Mutational analysis of an antibody Fv modelled against a HigA2-like protein

The starting design was an antibody Fv that sat against two helices and adjoining loops of a HigA2-like helix-turn-helix domain-containing protein from Nocardia, mainly through CDR-H3 and CDR-L2. All structures were computed, and every statement about binding came from a prediction rather than a measurement.

Target: MSALDLKVRLQFATAIWDRISELELSGVEAAARLGCGSTEITRIKQQKVEGFSVSKLCEWAEKLRLDVDVVFTGPSTDAHAERRHA

Starting design: VH: EVQLVQSGAEVKKPGDSLKISCKGSGYDVTKHFIGWVRQKPGKGLEWMGIIYPGNSNTRYSPSSLGQVSISVDKSISTAYLQWSSLKASDTAMYYCARPKGNDPRRLYRSPLKYWGQGTLVTVSS VL: QSVLTQPPSVSAAPGQKVTISCSGSNSNIGSDDVSWYQQLPETAPKLLIYENKWRPSGIPDRFSGSKSGTSATLGITGLQTGDEADYYCGTGDSSLKAMVFGTGTKVTVL

Here is the predicted structure of the unmutated complex.
Amino acid sequence: MSALDLKVRLQFATAIWDRISELELSGVEAAARLGCGSTEITRIKQQKVEGFSVSKLCEWAEKLRLDVDVVFTGPSTDAHAERRHA
Amino acid sequence: EVQLVQSGAEVKKPGDSLKISCKGSGYDVTKHFIGWVRQKPGKGLEWMGIIYPGNSNTRYSPSSLGQVSISVDKSISTAYLQWSSLKASDTAMYYCARPKGNDPRRLYRSPLKYWGQGTLVTVSS
Amino acid sequence: QSVLTQPPSVSAAPGQKVTISCSGSNSNIGSDDVSWYQQLPETAPKLLIYENKWRPSGIPDRFSGSKSGTSATLGITGLQTGDEADYYCGTGDSSLKAMVFGTGTKVTVL
């Protein structure tokens, strides 16, 4: 798993948990809404994202009606450019 | 536990002023809208309006605008519904209600999850 | 003035199913989520269904909701005497910029 992939997953998990809190969903209600178990809700809260694909996290974001835009901030700086080659 | 506790029943005459209250507890009152719903005798539910205690942002139904005032004292976690001059047609049960969640974009669109016990207001000559 | 119309009453025997319709328009049900409320005699309303079909914790799964177009439906299966109550739909209305409730439906268990 790339560092970018992990970063994206963590951002989705944070947004999903914040949305669950904003909607005031209990763990049972959130699990029902996302079509998953309570274990998955706990993992989202704890940012344990290694078991979730970006595709799955996108699906969950849509079920919570999150408005997601993808923004590219341009080419990496020198430090970021070197990490991209690695 | 979220609780909404309302002031007691009122018996009034036309022309009287009145202020009824709804005290919230068990949640951060400044982060959740609180609204008012009335129910005239033998009739259905009627949404009157809603207020956000954090900034006092207020929205009234068309039928309530200019007829009542919704306010909040966030230091004591209490919302108010107030009339300057009651009419006999104001006889009703009044409920305060808090939406499920705290999405500020939903204003009047969020379902009402938590309800006070009601305050019966009777206005008769 | 109600913008959401419900049948005044429905009835069925214990164990049967009833459905309650809520008829609205594009400015309300057609563009916003529907909630349903149960009001038992002499009590405050209670949220049964939010966002068209979801149940709050503690609401049994014999209560269900759906919406299609400008109409919504509450279903109650396994009808019990404890279900005798008034039921209201509710939704935001973009023309009024307010929440609106349906006219209410009394459920009677025969």

Numbering is sequential along each chain. Binder residues are marked HC (heavy chain) or LC (light chain), and unmarked residues belong to the target.

In CDR-H3, HC R98, K100 and D103 formed salt bridges with E24, E29 and R19, respectively. HC K100 also hydrogen-bonded to the E24 backbone, while the backbones of HC G101 and N102 bonded to E24 and E22. LC D33 paired with R65, and LC E51 with R33 and R65. LC Y50 lay against L25, LC W54 covered A32 and R33, and LC S57 hydrogen-bonded to S26 and E29.

The first variant, HC G101R/R105K with LC D33V, was predicted to bind far worse and could not be placed reliably. Arginine may have crowded the backbone contact of HC G101 with E24, and valine could not preserve the LC D33 salt bridge to R65.

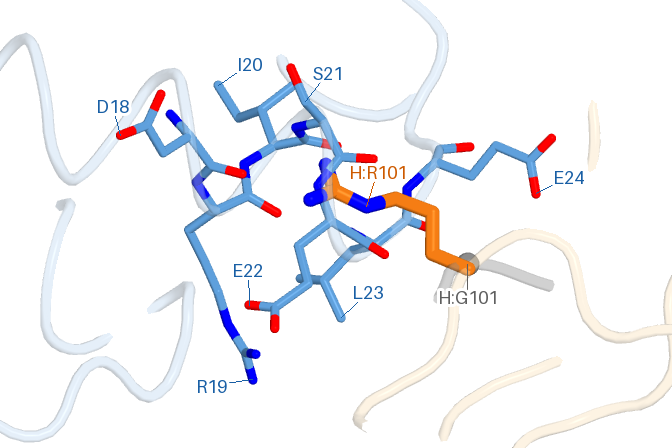
HC G101R overlaid on the earlier pose near target E22, L23 and E24, with the old side chain gray, the new one orange and target residues blue. Here and below, any dashes link polar atoms that lie close in one sampled model; a bond that most other predictions lack is treated as absent in the text.

HC D103E/Y114L with LC S57T reduced predicted binding. HC E103 kept the R19 salt bridge and reached L23, LC T57 reproduced the serine's hydrogen bonds, and HC L114 lost only a marginal touch on E24. These contacts offered no clear explanation.

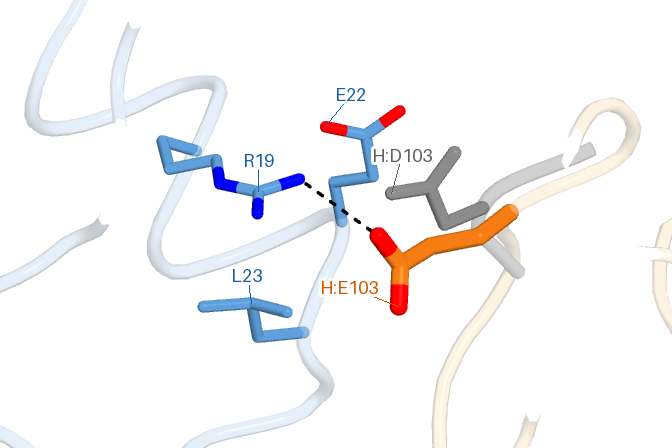
HC D103E beside target R19, E22 and L23.

HC N102R/D103E improved predicted binding and became the best design so far. In CDR-H3, HC R102 retained the backbone bond to E22 and added packing against it, while HC E103 behaved like the aspartate. A long, positive side chain plausibly suited this acidic patch, although its effect was not isolated.

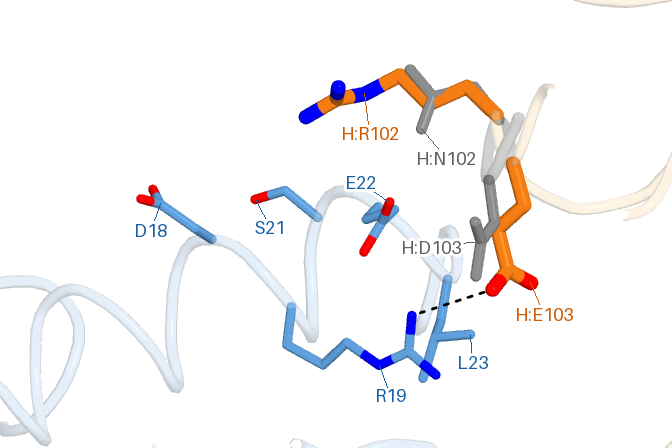
HC N102R/D103E near target R19, S21 and E22.

With HC E103D and LC W54F/P56A, the modelled interaction became much weaker. HC D103 still paired with R19, and LC A56 grazed E29 as the proline had. LC F54 kept R33 but lost A32, suggesting that a single ring was too small to span both.

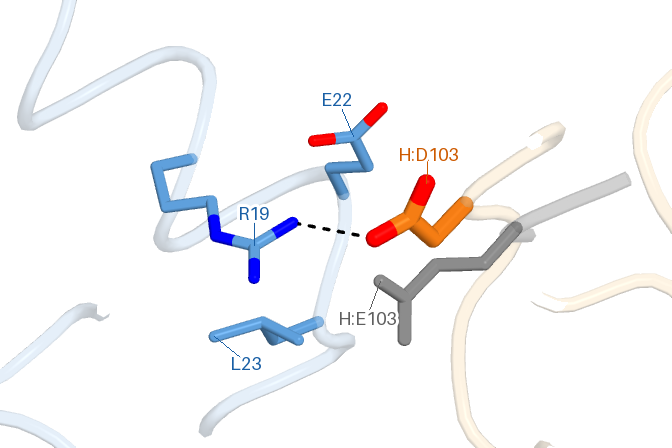
HC E103D with target R19, E22 and L23.

HC E103D with LC W54Y was also expected to be a weaker binder. Tyrosine likewise covered R33 without reaching A32, and this time HC D103 lost the R19 salt bridge. Either loss could have contributed.

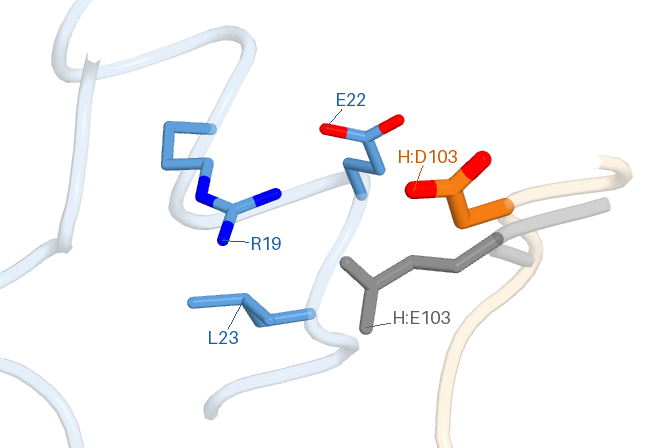
HC E103D next to target R19, E22 and L23.

HC G101S with LC Y50W/E51Q was far less likely to bind, by the model, and had no dependable pose. Neutral glutamine could not replace the salt bridges from LC E51 to R33 and R65. The other mutations added bulk beside E24 and L25, where room may have been limited.

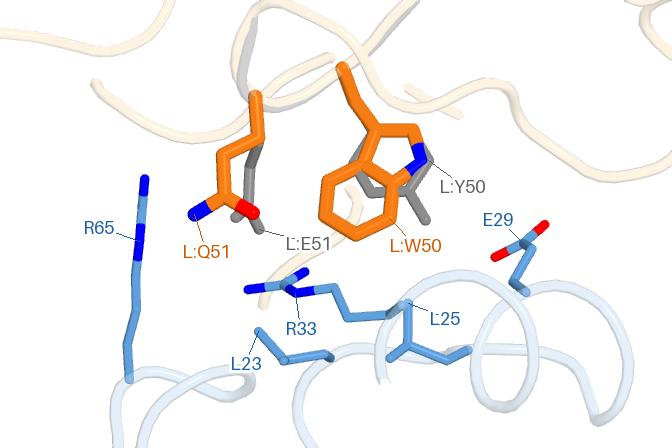
LC Y50W/E51Q overlaid on the earlier pose near target L25, E29, R33 and R65.

HC H32Y/E103D with LC S57D was predicted to bind better and was carried forward. In CDR-H1, HC Y32 packed against E24, which the histidine had only brushed, although HC Y114 lost a hydrogen bond to that residue. LC D57 kept the bonds to S26 and E29 and added packing on E29. The closer fit may have outweighed the repulsion between these two acids. HC D103 retained the R19 salt bridge.

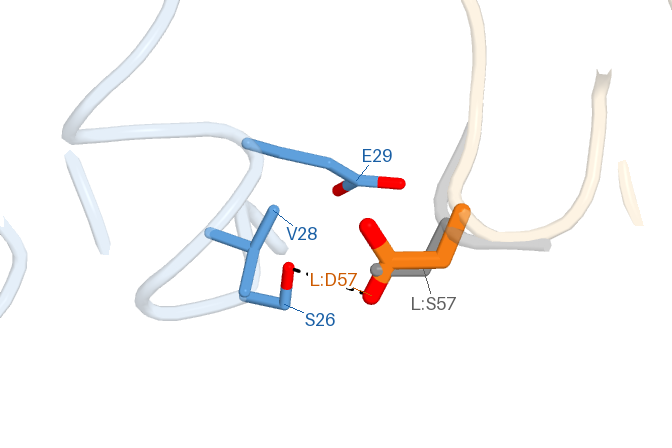
LC S57D beside target S26, V28 and E29.

Predicted binding fell sharply with HC R102H/Y114N and LC D33W. HC H102 gained a hydrogen bond to the S21 backbone, and HC N114 made no lasting contact. In CDR-L1, however, LC W33 merely rested against R65, and LC E51 also lost its salt bridge there. Leaving that arginine without either acidic partner was probably costly.

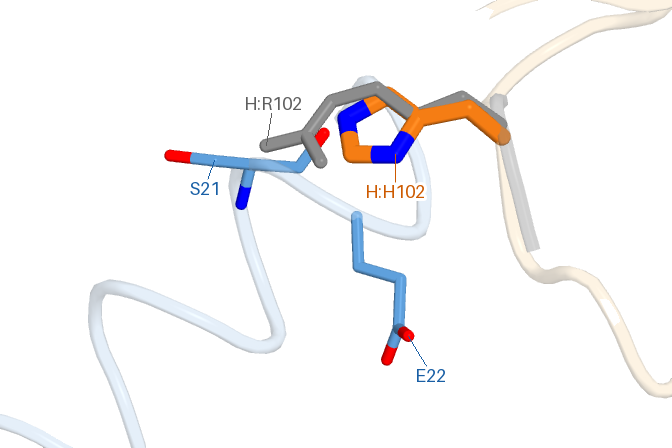
HC R102H next to target S21 and E22.

HC Y32S/K100S was expected to be a much weaker binder, and no reliable complex emerged. Serine was probably too short to replace either the tyrosine's packing on E24 or the lysine's link between the E24 backbone and E29.

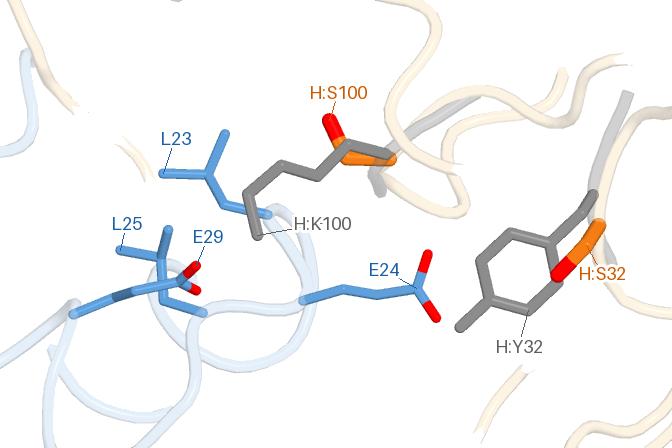
HC Y32S/K100S near target E24, L25 and E29.

HC K100V with LC E51Y/W54Y greatly reduced predicted binding and left the pose uncertain. It removed the charges that had paired with E29, R33 and R65 and shrank the ring over A32, so no single cause could be assigned.

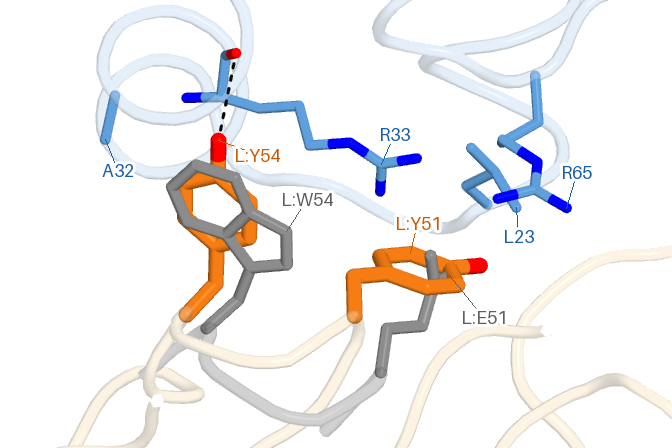
LC E51Y/W54Y near target A32, R33 and R65.

HC K100I/R102H was likewise predicted to bind far worse, without a settled pose. Isoleucine could supply neither the lysine's hydrogen bond nor its salt bridge. Since HC H102 had appeared in a placeable variant, the missing lysine was the likelier cause.

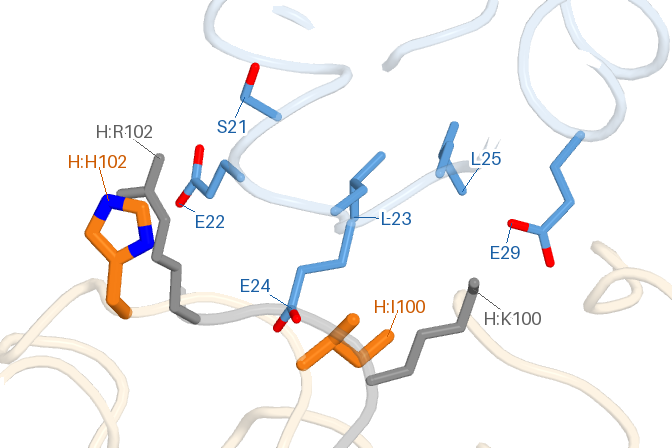
HC K100I/R102H near target E22, E24 and E29.

The modelled interaction became stronger with HC P104R/S110G and LC D32N, which made this the best design so far. None of these positions held a steady target contact before or after. Altered loop flexibility or a more positive overall charge might have helped, but the contacts did not explain the gain.

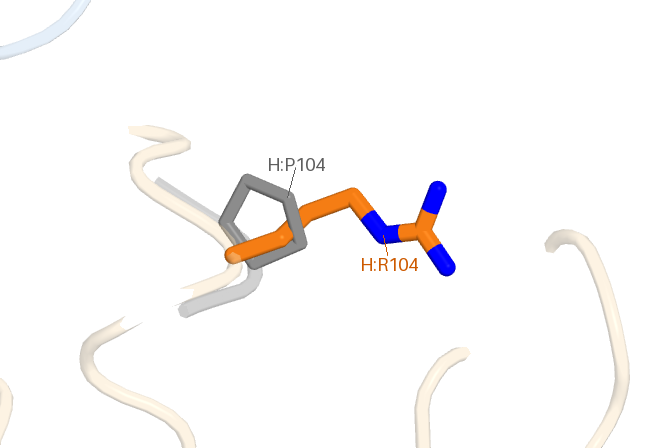
HC P104R, with no target residue close enough to be drawn.

HC G101A with LC Y50S was far less likely to bind, by the model, and could not be positioned with confidence. Serine removed the framework ring that had covered L25. Even a methyl group at HC 101 may also have disturbed the backbone approach to E24.

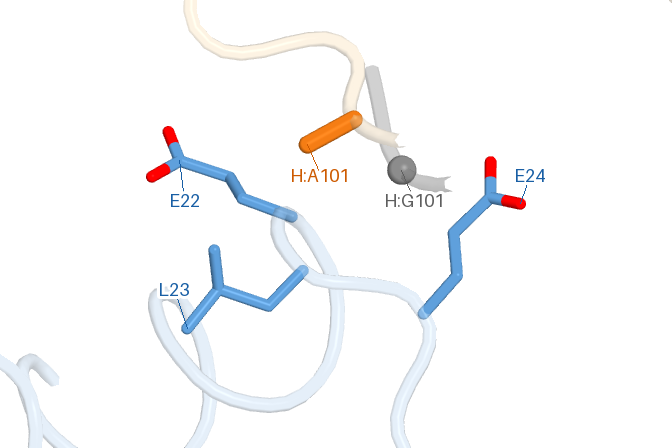
HC G101A beside target E22, L23 and E24.

For HC Y114R with LC D33Y, predicted binding was greatly reduced. HC R114 gained a salt bridge to E24, but LC Y33 exchanged the R65 salt bridge for packing. As with tryptophan, a ring appeared to be a poor substitute for an acid here.

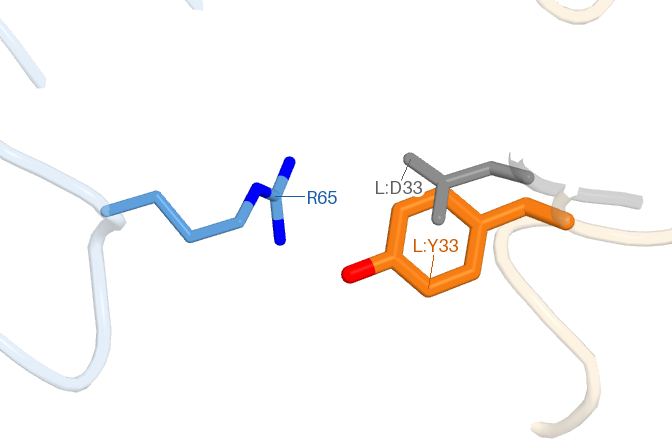
LC D33Y beside target R65.

HC P99K/R102Y with LC P56H was predicted to bind much worse. HC Y102 added packing on S21, LC H56 hydrogen-bonded to E29, and HC K113 gained a salt bridge to E24, while LC D57 lost its bond to S26. The contacts did not account for so large a decline, which might have reflected the loss of two loop-stiffening prolines or of the charge at HC 102.

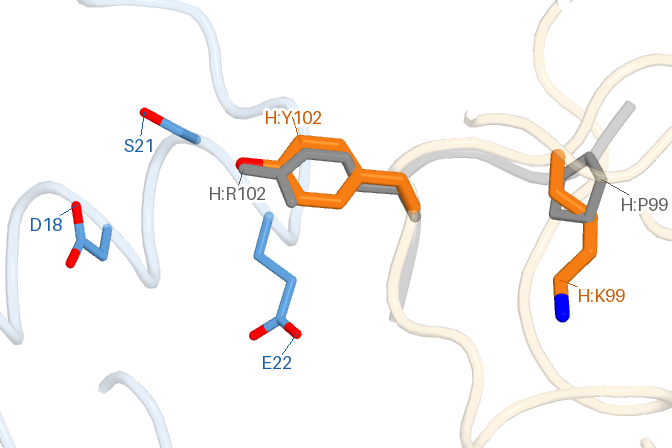
HC P99K/R102Y near target D18, S21 and E22.

HC Y32H with LC D33E/N52D weakened the modelled interaction. Both rings at HC 32 only skimmed E24 in this comparison, and LC D52 lost a faint touch on R65. LC E33 kept the R65 salt bridge, but LC E51 lost its own, perhaps because the longer acid disturbed the shared arrangement.

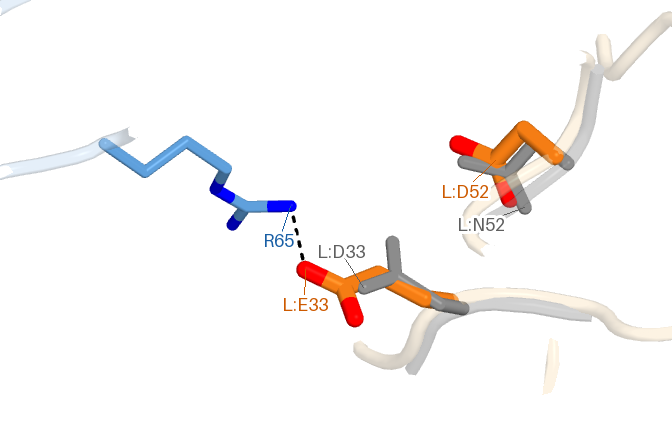
LC D33E/N52D beside target R65.

HC R98Y/K100H with LC W54Q was expected to be a far weaker binder and gave no trustworthy pose. It removed the basic partners of E24 and E29 together with the ring over A32 and R33, and any of these losses could have mattered.

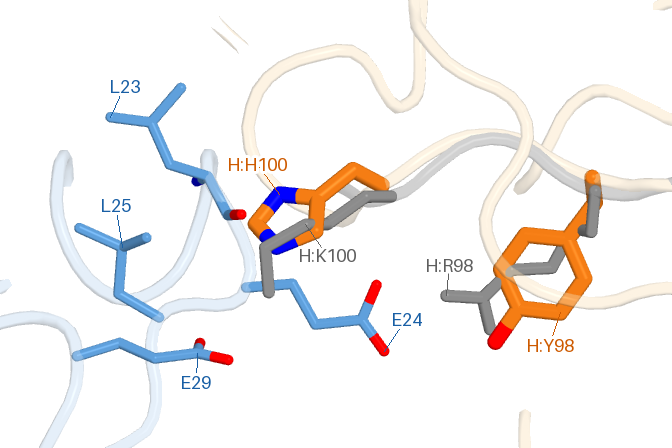
HC R98Y/K100H overlaid on the earlier pose near target E24, L25 and E29.

The best design overall carried HC H32Y/N102R/P104R/S110G and LC D32N/S57D. It was predicted to bind far better than the starting design, with a confidently modelled interface that kept the original salt bridges and included another between HC R105 and E22.

Final design: VH: EVQLVQSGAEVKKPGDSLKISCKGSGYDVTKYFIGWVRQKPGKGLEWMGIIYPGNSNTRYSPSSLGQVSISVDKSISTAYLQWSSLKASDTAMYYCARPKGRDRRRLYRGPLKYWGQGTLVTVSS VL: QSVLTQPPSVSAAPGQKVTISCSGSNSNIGSNDVSWYQQLPETAPKLLIYENKWRPDGIPDRFSGSKSGTSATLGITGLQTGDEADYYCGTGDSSLKAMVFGTGTKVTVL

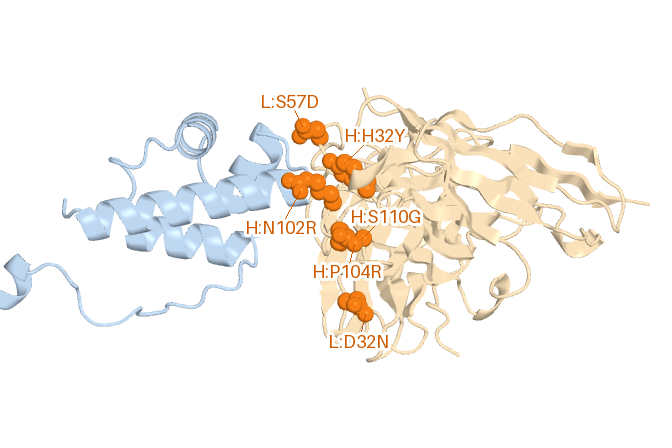
The final complex, with the target pale blue, the binder pale orange and side chains that differ from the start as orange spheres.

Because mutations always came in groups, the preferences of this target remained inferences. The predictions favored basic side chains facing its acidic stretch, with HC R98 at E24, HC K100 at E29 and HC R102 against E22, and glycine at HC 101. They favored acids facing its arginines: LC D33 and E51 at R65 and R33, and either aspartate or glutamate at HC 103 for R19. Packing was best supplied by LC Y50 on L25 and LC W54 across A32 and R33, while LC 57 accommodated serine or aspartate bonding to S26 and E29. They disfavored replacing HC K100, adding a side chain at HC 101, shrinking LC W54, or trading the acids around R65 for neutral residues, even when new contacts appeared elsewhere.